A nanobody against an FeS cluster biogenesis domain-containing protein

The target was an FeS cluster biogenesis domain-containing protein from unclassified Elusimicrobiota, or possibly one domain of it, and the binder was a nanobody of 125 residues.

Target sequence: MEIKDAAVAKLKEILAEEKKGSCLRIFMQGGCCGATVAMDIAGKPEKEDIEIAKDGLKVYVHKDAAAQLVTATLDCDKAGGIIIKGMPKDGGCGCH

Starting nanobody sequence: QVQLVESGGGSVQAGGSLRLSCAASGSTLSNYAIGWFRQAPGKEREGVAALLTGVGSTYYANSVKGRFTVSLDNAKNTVYLQMNSLKPEDTALYYCAARYRLGPLTLNEKRYRYWGQGTQVTVSA

The predicted pose of the binder on its target:
Amino acid sequence: MEIKDAAVAKLKEILAEEKKGSCLRIFMQGGCCGATVAMDIAGKPEKEDIEIAKDGLKVYVHKDAAAQLVTATLDCDKAGGIIIKGMPKDGGCGCH
Amino acid sequence: QVQLVESGGGSVQAGGSLRLSCAASGSTLSNYAIGWFRQAPGKEREGVAALLTGVGSTYYANSVKGRFTVSLDNAKNTVYLQMNSLKPEDTALYYCAARYRLGPLTLNEKRYRYWGQGTQVTVSA
Repeated sequence: MEIKDAAVAKLKEILAEEKKGSCLRIFMQGGCCGATVAMDIAGKPEKEDIEIAKDGLKVYVHKDAAAQLVTATLDCDKAGGIIIKGMPKDGGCGCH
Repeated sequence: QVQLVESGGGSVQAGGSLRLSCAASGSTLSNYAIGWFRQAPGKEREGVAALLTGVGSTYYANSVKGRFTVSLDNAKNTVYLQMNSLKPEDTALYYCAARYRLGPLTLNEKRYRYWGQGTQVTVSA
């Protein structure tokens, strides 16, 4: 997974507002359309997480999500939101 | 860390309007998506509306579409919920909540990390 410089800068800003030891986790989450990739801030990584590091930022990816993220890019949209690009296209399920 | 305080609740007759405010402190809202939730007595809490700061994307529950509008005032670091054409079934304790702008906009309350204490809205027939 590639991490763009804009995403590194924004994620460092977000994590600076959290408790020491907090990190970004990327994982599989069940939903109405089956398991999908999700992101959240966690107090610590999980045992089965894989660490991806760039420019002093550490991102943790659960092993179950890692295969889907090989070609993915973690980027920042125009509004400063963190997004994942380059995953297999989803079917457009409109869950809340 | 962001702290949220709701205000603007009260009692109104059916057909009336109220504007709720969600004032943020401790951080700017630029890093957050904001959601409004409500809980009527004896019911589970439900999502009402959400706002993705920046581009201003919004999402509304079907029960409030066309009646409620969420908006942001960056200068005041405050999100508003304008509630028009109020019905007795809109009676509830209304909460604002914040989550980091990580992934798509959602009304799933489990995705929201920071919560206000709520403001009561009562709509009489």

All structures and changes in binding described here were computed rather than measured. Residues are numbered sequentially along each chain, without an antibody numbering scheme.

The starting design sat on the target mainly through CDR3. Its Leu102 lay against a largely hydrophobic patch on the target's strands, while Arg101 and Gly103 formed main-chain hydrogen bonds with target Ile82. Around this centre, the binder's Arg101 and Arg113 made salt bridges with target Asp77 and Asp40, respectively, and its Tyr100 and Tyr114 hydrogen-bonded to target Glu18. Binder Arg111 reached the backbone of target Met39. CDR1 met the target helix bearing Lys10, Ile14 and Glu17, and Val55 of CDR2 rested on target Ala79.

Each mutant was made from, and compared with, the best design so far, called the working design. Substitutions always refer to the binder.

Mutant 1. R101Q replaced the arginine that paired with target Asp77, hydrogen-bonded to the Ala79 backbone and lay along the target's Ala79 to Gly81. With this substitution, the predicted association deteriorated, and the starting design was retained. No reliable pose emerged. Glutamine is shorter and uncharged, so the loss of the salt bridge was a plausible cause.

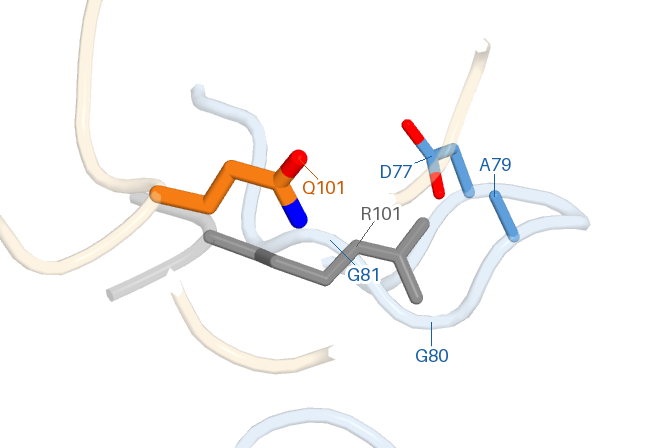
R101Q is shown with the old side chain in gray, the new one in orange, and target Asp77, Ala79, Gly80 and Gly81 in blue. Throughout, dashed lines are the polar contacts of just the one model drawn; the discussion ignores those that don't recur across predictions.

Mutant 2. R101Y put an aromatic ring in place of the same arginine beside target Asp77. The mutant was predicted to lose affinity and was set aside. Its placement was also uncertain. Neither an amide nor a phenol had made up for arginine, which suggested that this site favored a long, positively charged side chain.

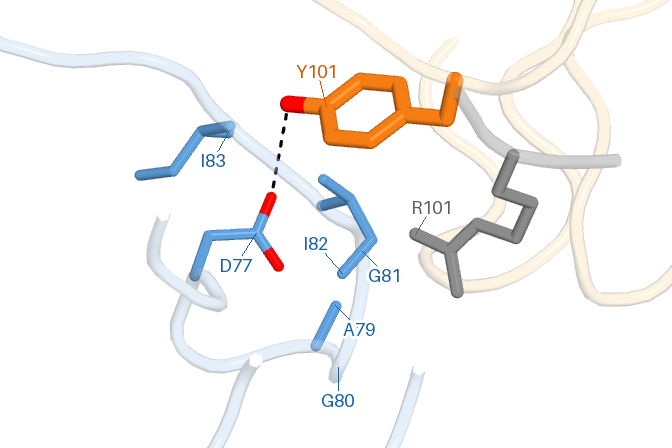
R101Y is shown with target Asp77 and Ala79 through Ile83.

Mutant 3. Y100R replaced a tyrosine that rested against target Ile14, Glu18 and Ile41 and hydrogen-bonded to that glutamate. Its modelled binding far outperformed the starting design, and it became the working design. Arg100 stayed against target Ile14 and formed salt bridges with both Glu17 and Glu18. Arginine probably suited the site because its aliphatic stem could cover a hydrophobic surface while its guanidinium reached the adjacent acids. Elsewhere, binder Arg111 gained a hydrogen bond to target Gln29, and binder Tyr32 lost one to target Glu17.

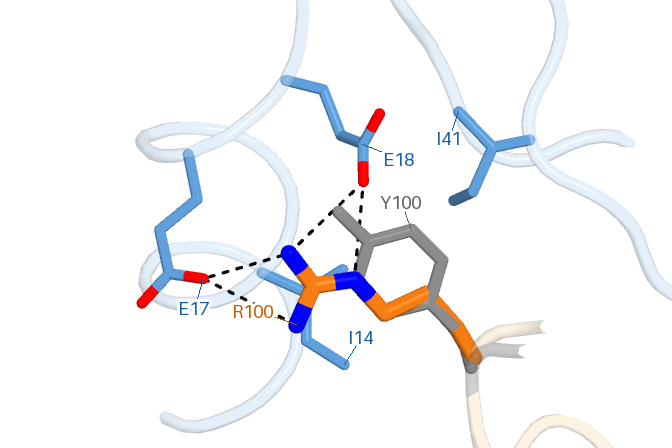
Y100R is shown with target Ile14, Glu17, Glu18 and Ile41.

Mutant 4. Y59K/R113A changed a CDR2 tyrosine that now lay on target His96 and an arginine that touched target Ile41 and hydrogen-bonded to its backbone. Swapping in the pair was expected to leave a far weaker binder, and neither was kept. The complex could not be modelled with confidence. Alanine could not supply the arginine's hydrogen bond, but the two effects were not separable.

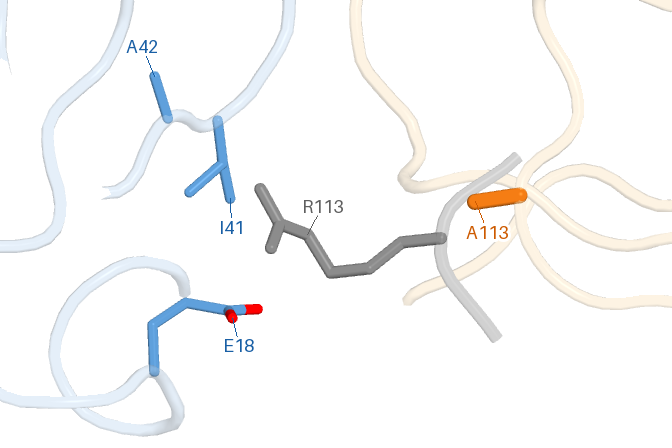
R113A is shown with target Glu18, Ile41 and Ala42.

Mutant 5. R100Y/N108D removed the arginine bridging target Glu17 and Glu18, together with an asparagine that grazed target Gln29. The computed outcome was a large loss of engagement, and the pair was dropped. Tyr100 resumed its original contacts, without salt bridges, and Asp108 found no lasting partner. Given mutant 3, the reversion could have accounted for the loss, leaving the effect of N108D unknown.

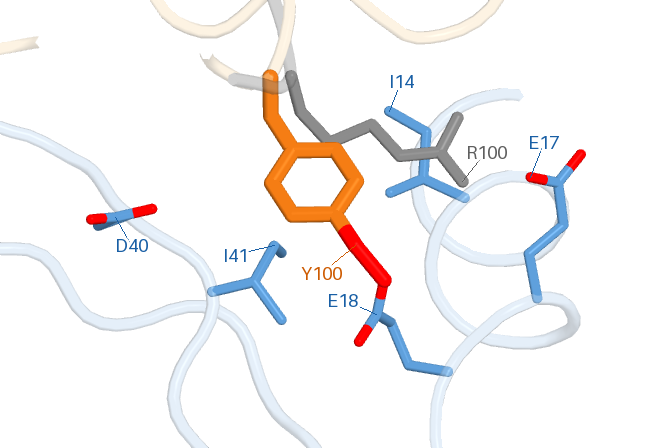
R100Y is shown with target Ile14, Glu17, Glu18, Asp40 and Ile41.

Mutant 6. R100K exchanged one cation for another at the position touching target Ile14, Glu17 and Glu18. It rendered the nanobody far less sticky in the prediction, and arginine stayed. The mutant had no dependable pose. Positive charge alone appeared insufficient, perhaps because lysine's compact ammonium group could not span neighbouring carboxylates as the broad guanidinium did.

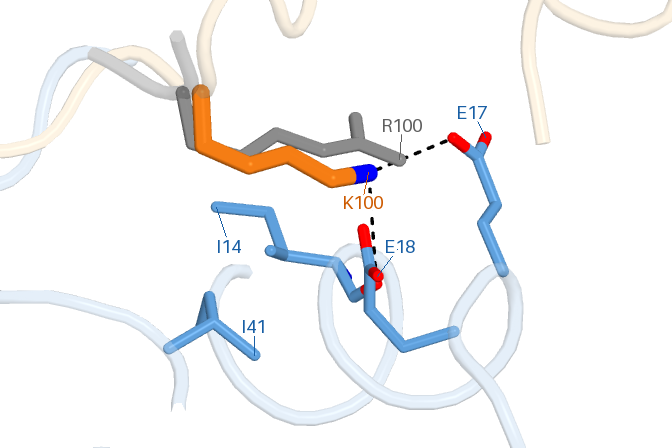
R100K is shown with target Ile14, Glu17, Glu18 and Ile41.

Mutant 7. L102M altered the leucine seated among target Leu24, Met39, Asp40, Ile41 and Ile82. With methionine, the modelled association weakened, so leucine was kept. Met102 touched the same residues, and the contacts therefore did not explain the difference. A flexible, unbranched side chain may have cost more to immobilize.

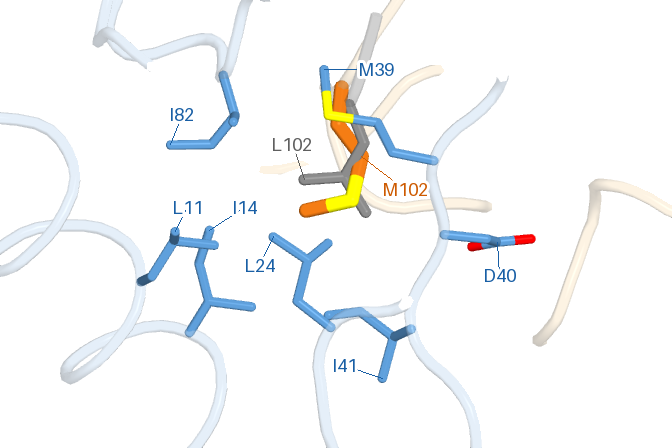
L102M is shown with target Leu11, Ile14, Leu24, Met39, Asp40, Ile41 and Ile82.

Mutant 8. R111I/Y114L replaced an arginine that lay on target Phe27 and hydrogen-bonded to Gln29, and a tyrosine that hydrogen-bonded to target Glu18. The mutant was predicted to lose much affinity and was discarded. Ile111 only brushed the target and Leu114 made no persistent contact, although binder Asn108 settled against target Gln29. Both aliphatic replacements lacked a side-chain hydrogen-bond donor, and either could have contributed.

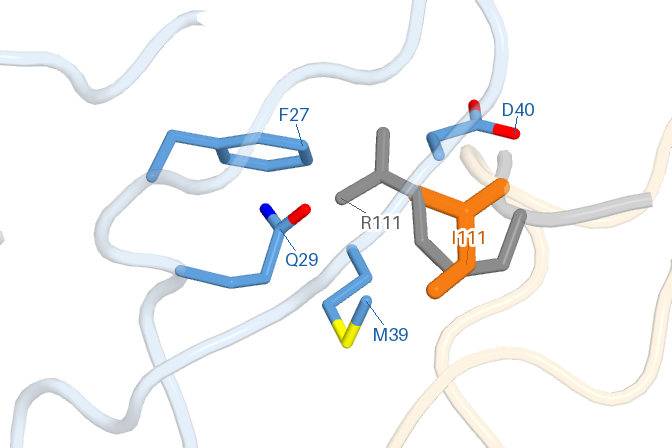
R111I is shown with target Phe27, Gln29, Met39 and Asp40.

Mutant 9. R100L put a hydrophobic residue in place of the arginine contacting target Ile14, Glu17 and Glu18. Its computed binding underperformed the working design, which stood. The pose shifted, with Leu100 against target Ile14, Met39, Asp40 and Ile41. Binder Leu102 gained a main-chain bond to target Met39 and contact with Ile84, while binder Arg101 lost its hold on target Ala79 and Ile82. The added packing apparently did not repay the lost polar interactions.

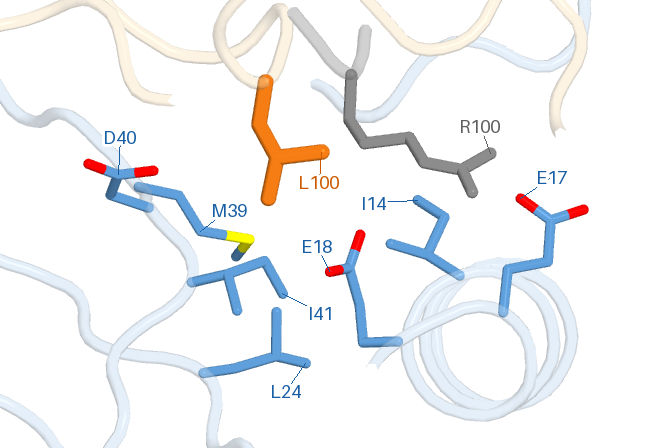
R100L is shown with target Ile14, Glu17, Glu18, Leu24 and Met39 through Ile41.

Mutant 10. R100I replaced the same arginine, the partner of target Glu17 and Glu18, with a β-branched residue. Swapping in isoleucine was expected to give a far weaker binder, and it was not adopted. No trustworthy pose was obtained. Besides removing the salt bridges, isoleucine may have fitted the loop less easily than leucine because it branches nearer the backbone.

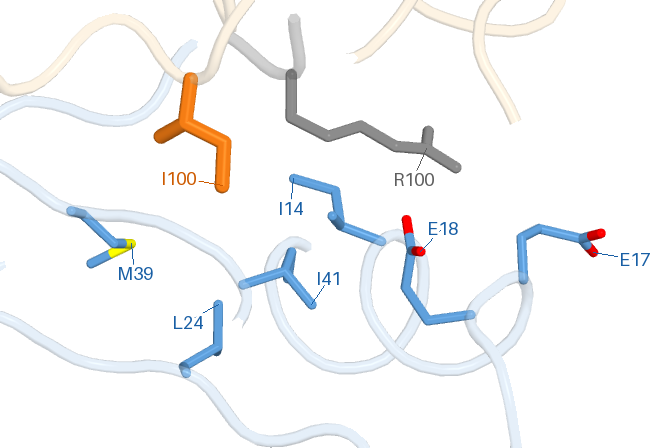
R100I is shown with target Ile14, Glu17, Glu18, Leu24, Met39 and Ile41.

Mutant 11. S27K lengthened a CDR1 residue that lightly touched target Glu17. The predicted outcome for engagement was a loss, and serine remained. Lys27 lay against that glutamate without forming a salt bridge, and binder Arg111 lost its hydrogen bond to target Gln29. Another cation may have had little to offer an acid already paired with binder Arg100.

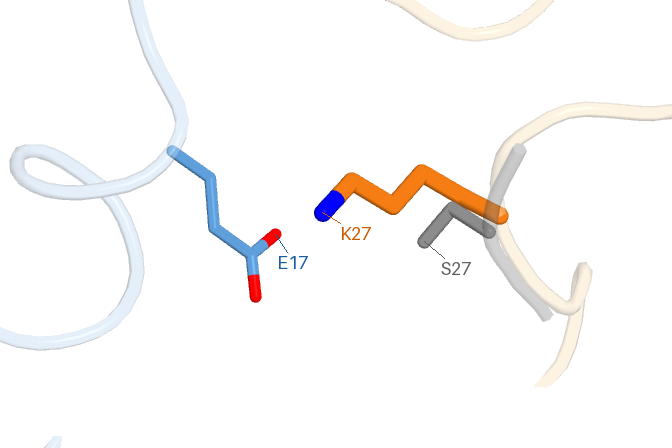
S27K is shown with target Glu17.

Mutant 12. Y59L removed the aromatic ring resting on target His96. It left the modelled nanobody about as sticky as before, and the working design was unchanged. Leu59 had no stable contact with the target, which suggested that the packing on this terminal histidine contributed little.

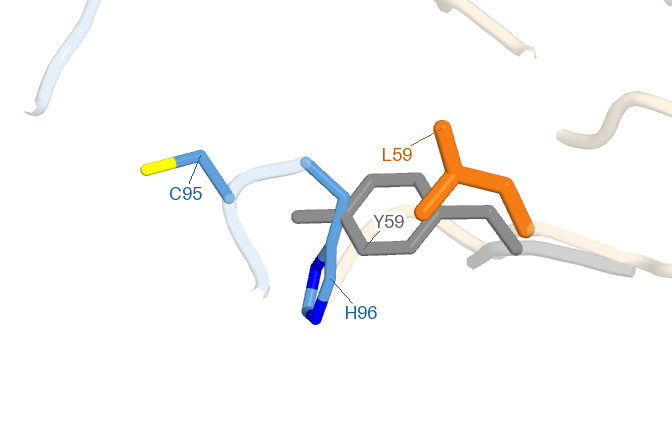
Y59L is shown with target Cys95 and His96.

Mutant 13. L102H introduced an imidazole where leucine met target Leu24, Met39, Asp40, Ile41 and Ile82. With histidine, the predicted association deteriorated sharply, and the substitution was rejected. The nanobody could not be placed reliably. A flat, polar ring was probably a poor match for this largely nonpolar patch, where even methionine had fallen short.

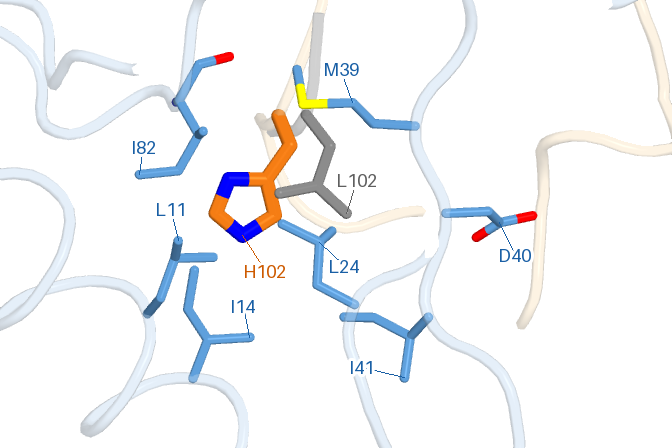
L102H, laid onto the earlier design's pose, is shown with target Leu11, Ile14, Leu24, Met39, Asp40, Ile41 and Ile82.

Mutant 14. T106S/K110E changed two CDR3 residues that had no sustained contact with the target. The mutant was computed to lose a great deal of affinity and was not carried forward. Neither new residue engaged the target, yet binder Tyr59 left target His96 and binder Arg111 lost its bond to target Gln29. Any explanation had to be indirect, such as an altered loop shape or a charge reversal unfavorable to an acidic partner.

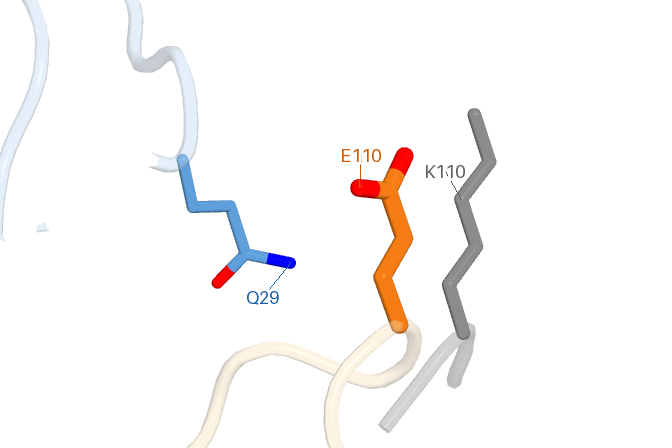
K110E is shown with target Gln29.

Mutant 15. L52D placed an acid in CDR2, where leucine had made no persistent contact with the target. Its predicted binding far outperformed the working design, which now became L52D/Y100R. Asp52 lay near the like charge of target Asp77, ordinarily an unfavorable arrangement, so the contacts did not explain the gain. An effect on the nanobody's own loops was possible but unproven.

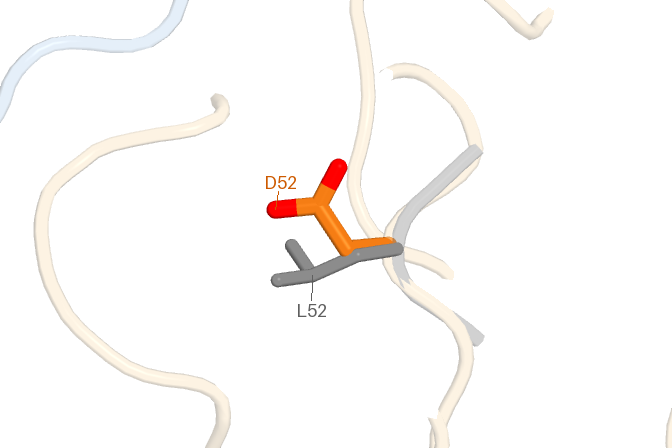
L52D is shown with no target residue close enough to be drawn.

Mutant 16. G103W added a bulky side chain to the glycine whose main chain hydrogen-bonded to target Ile82. Swapping in tryptophan was expected to leave a much weaker binder, and it was not retained. Trp103 lay against target Val37, Ala38, Ile84 and Met87, and its main chain bonded to target Met39 instead. Binder Arg99 gained a salt bridge to target Asp40, but binder Leu102 lost contact with target Leu24. The ring probably won its contacts at the expense of the original backbone pairing and the leucine's fit.

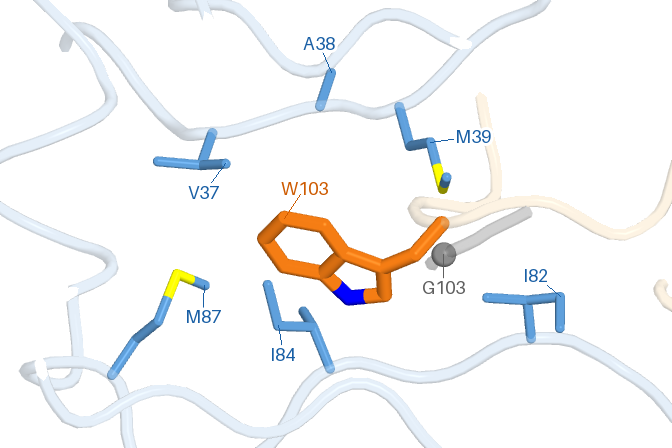
G103W is shown with target Val37, Ala38, Met39, Ile82, Ile84 and Met87.

Mutant 17. Y59I/R100A replaced the tyrosine on target His96 and the arginine contacting target Ile14, Glu17 and Glu18. The computed outcome was essentially no change in engagement, and the working design stood. Ile59 had no stable contact, and Ala100 only skimmed the target. Binder Asn31 gained contacts with target Lys10 and Ile14, and binder Arg99 paired with target Asp40, while binder Arg101 lost its bridge to target Asp77. The new contacts may have compensated, or Arg100 may have mattered less once Asp52 was present. The double substitution could not settle the question.

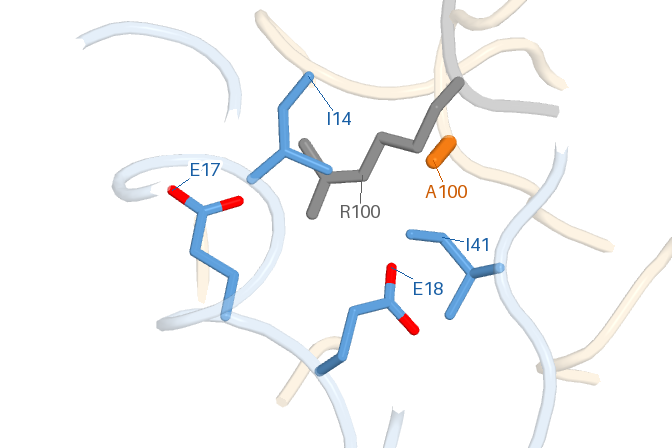
R100A is shown with target Ile14, Glu17, Glu18 and Ile41.

Mutant 18. L105D put a carboxylate in place of a CDR3 leucine that brushed target His96. It rendered the nanobody far less sticky in the model, and leucine was kept. Asp105 found no steady partner, and hydrogen bonds were lost from binder Arg99 to the target's Met39 backbone and from binder Asn108 to target Gln29. The acid may have disturbed the loop or been disfavored by the target's negative surface.

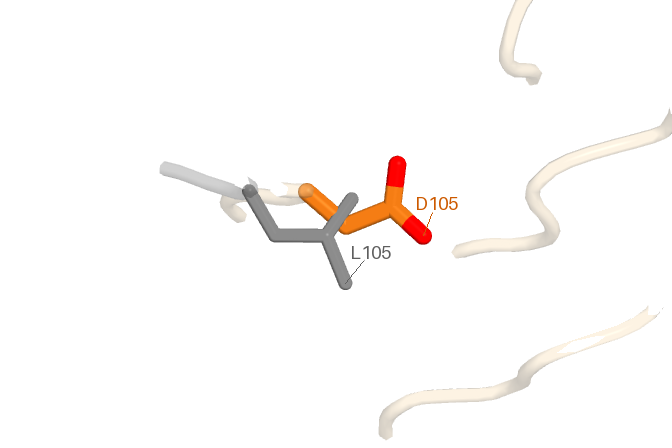
L105D is shown with no target residue near enough to be drawn.

Mutant 19. V55T/G103S changed a valine that grazed target Asp77 and Ala79 and the glycine paired with the main chain of target Ile82. With both substitutions, the predicted association improved, and the mutant became the working design. Thr55 only brushed target Asp77. Ser103 preserved the backbone bond and added packing against target Ile83, while binder Arg100 gained contact with target Ile41. Serine may have been small enough to add contact without the rearrangement seen with tryptophan, although neither substitution was tested alone.

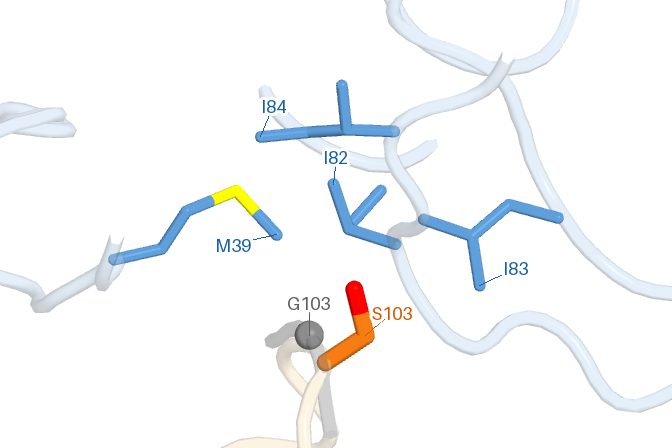
G103S is shown with target Met39, Ile82, Ile83 and Ile84.

The best design overall was L52D/V55T/Y100R/G103S. It was predicted to bind far better than the starting nanobody, and its interface was modelled with confidence.

Final nanobody sequence: QVQLVESGGGSVQAGGSLRLSCAASGSTLSNYAIGWFRQAPGKEREGVAALDTGTGSTYYANSVKGRFTVSLDNAKNTVYLQMNSLKPEDTALYYCAARRRLSPLTLNEKRYRYWGQGTQVTVSA

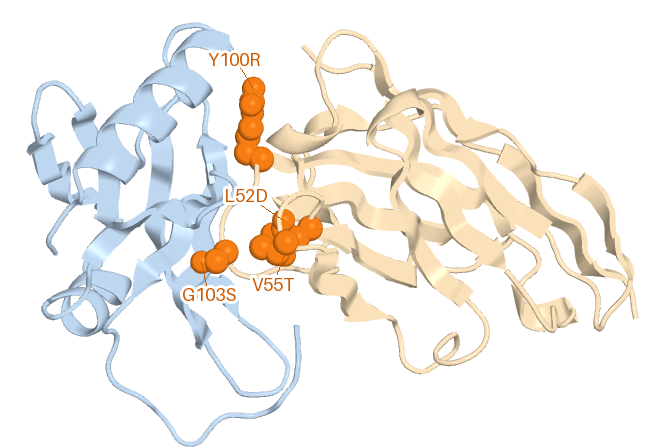
The whole final complex is shown with the target in pale blue, the binder in pale orange and the side chains of L52D/V55T/Y100R/G103S as orange spheres.

For this target, the predictions favored a CDR3 with a hydrophobic centre and a cationic, hydrogen-bonding rim. At the centre, binder position 102 preferred leucine against target Leu24, Met39, Ile41 and Ile82. Binder positions 101 and 103 paired with the backbone of target Ile82, and a small residue, glycine or serine, suited 103.

On the rim, the predictions favored arginine at binder position 101 for target Asp77, and at 100 for target Glu17 and Glu18, although alanine at 100 was tolerated alongside Asp52 and Ile59. They also supported keeping binder Arg111 for target Phe27, Gln29 and Asp40, binder Arg113 for target Asp40 and Ile41, and binder Tyr114 for target Glu18, though these were altered only in double mutants. In CDR2, aspartate was strongly favored at 52 for no evident reason, threonine at 55 was favored in combination with Ser103, and the ring at 59 appeared dispensable.

The predictions argued against a polar ring at binder position 102, bulk at 103, and treating lysine as an equivalent of arginine at 100. They also counselled against new acids in CDR3: every mutant carrying one fared far worse, even without direct contact from the acid, although only L105D isolated the effect.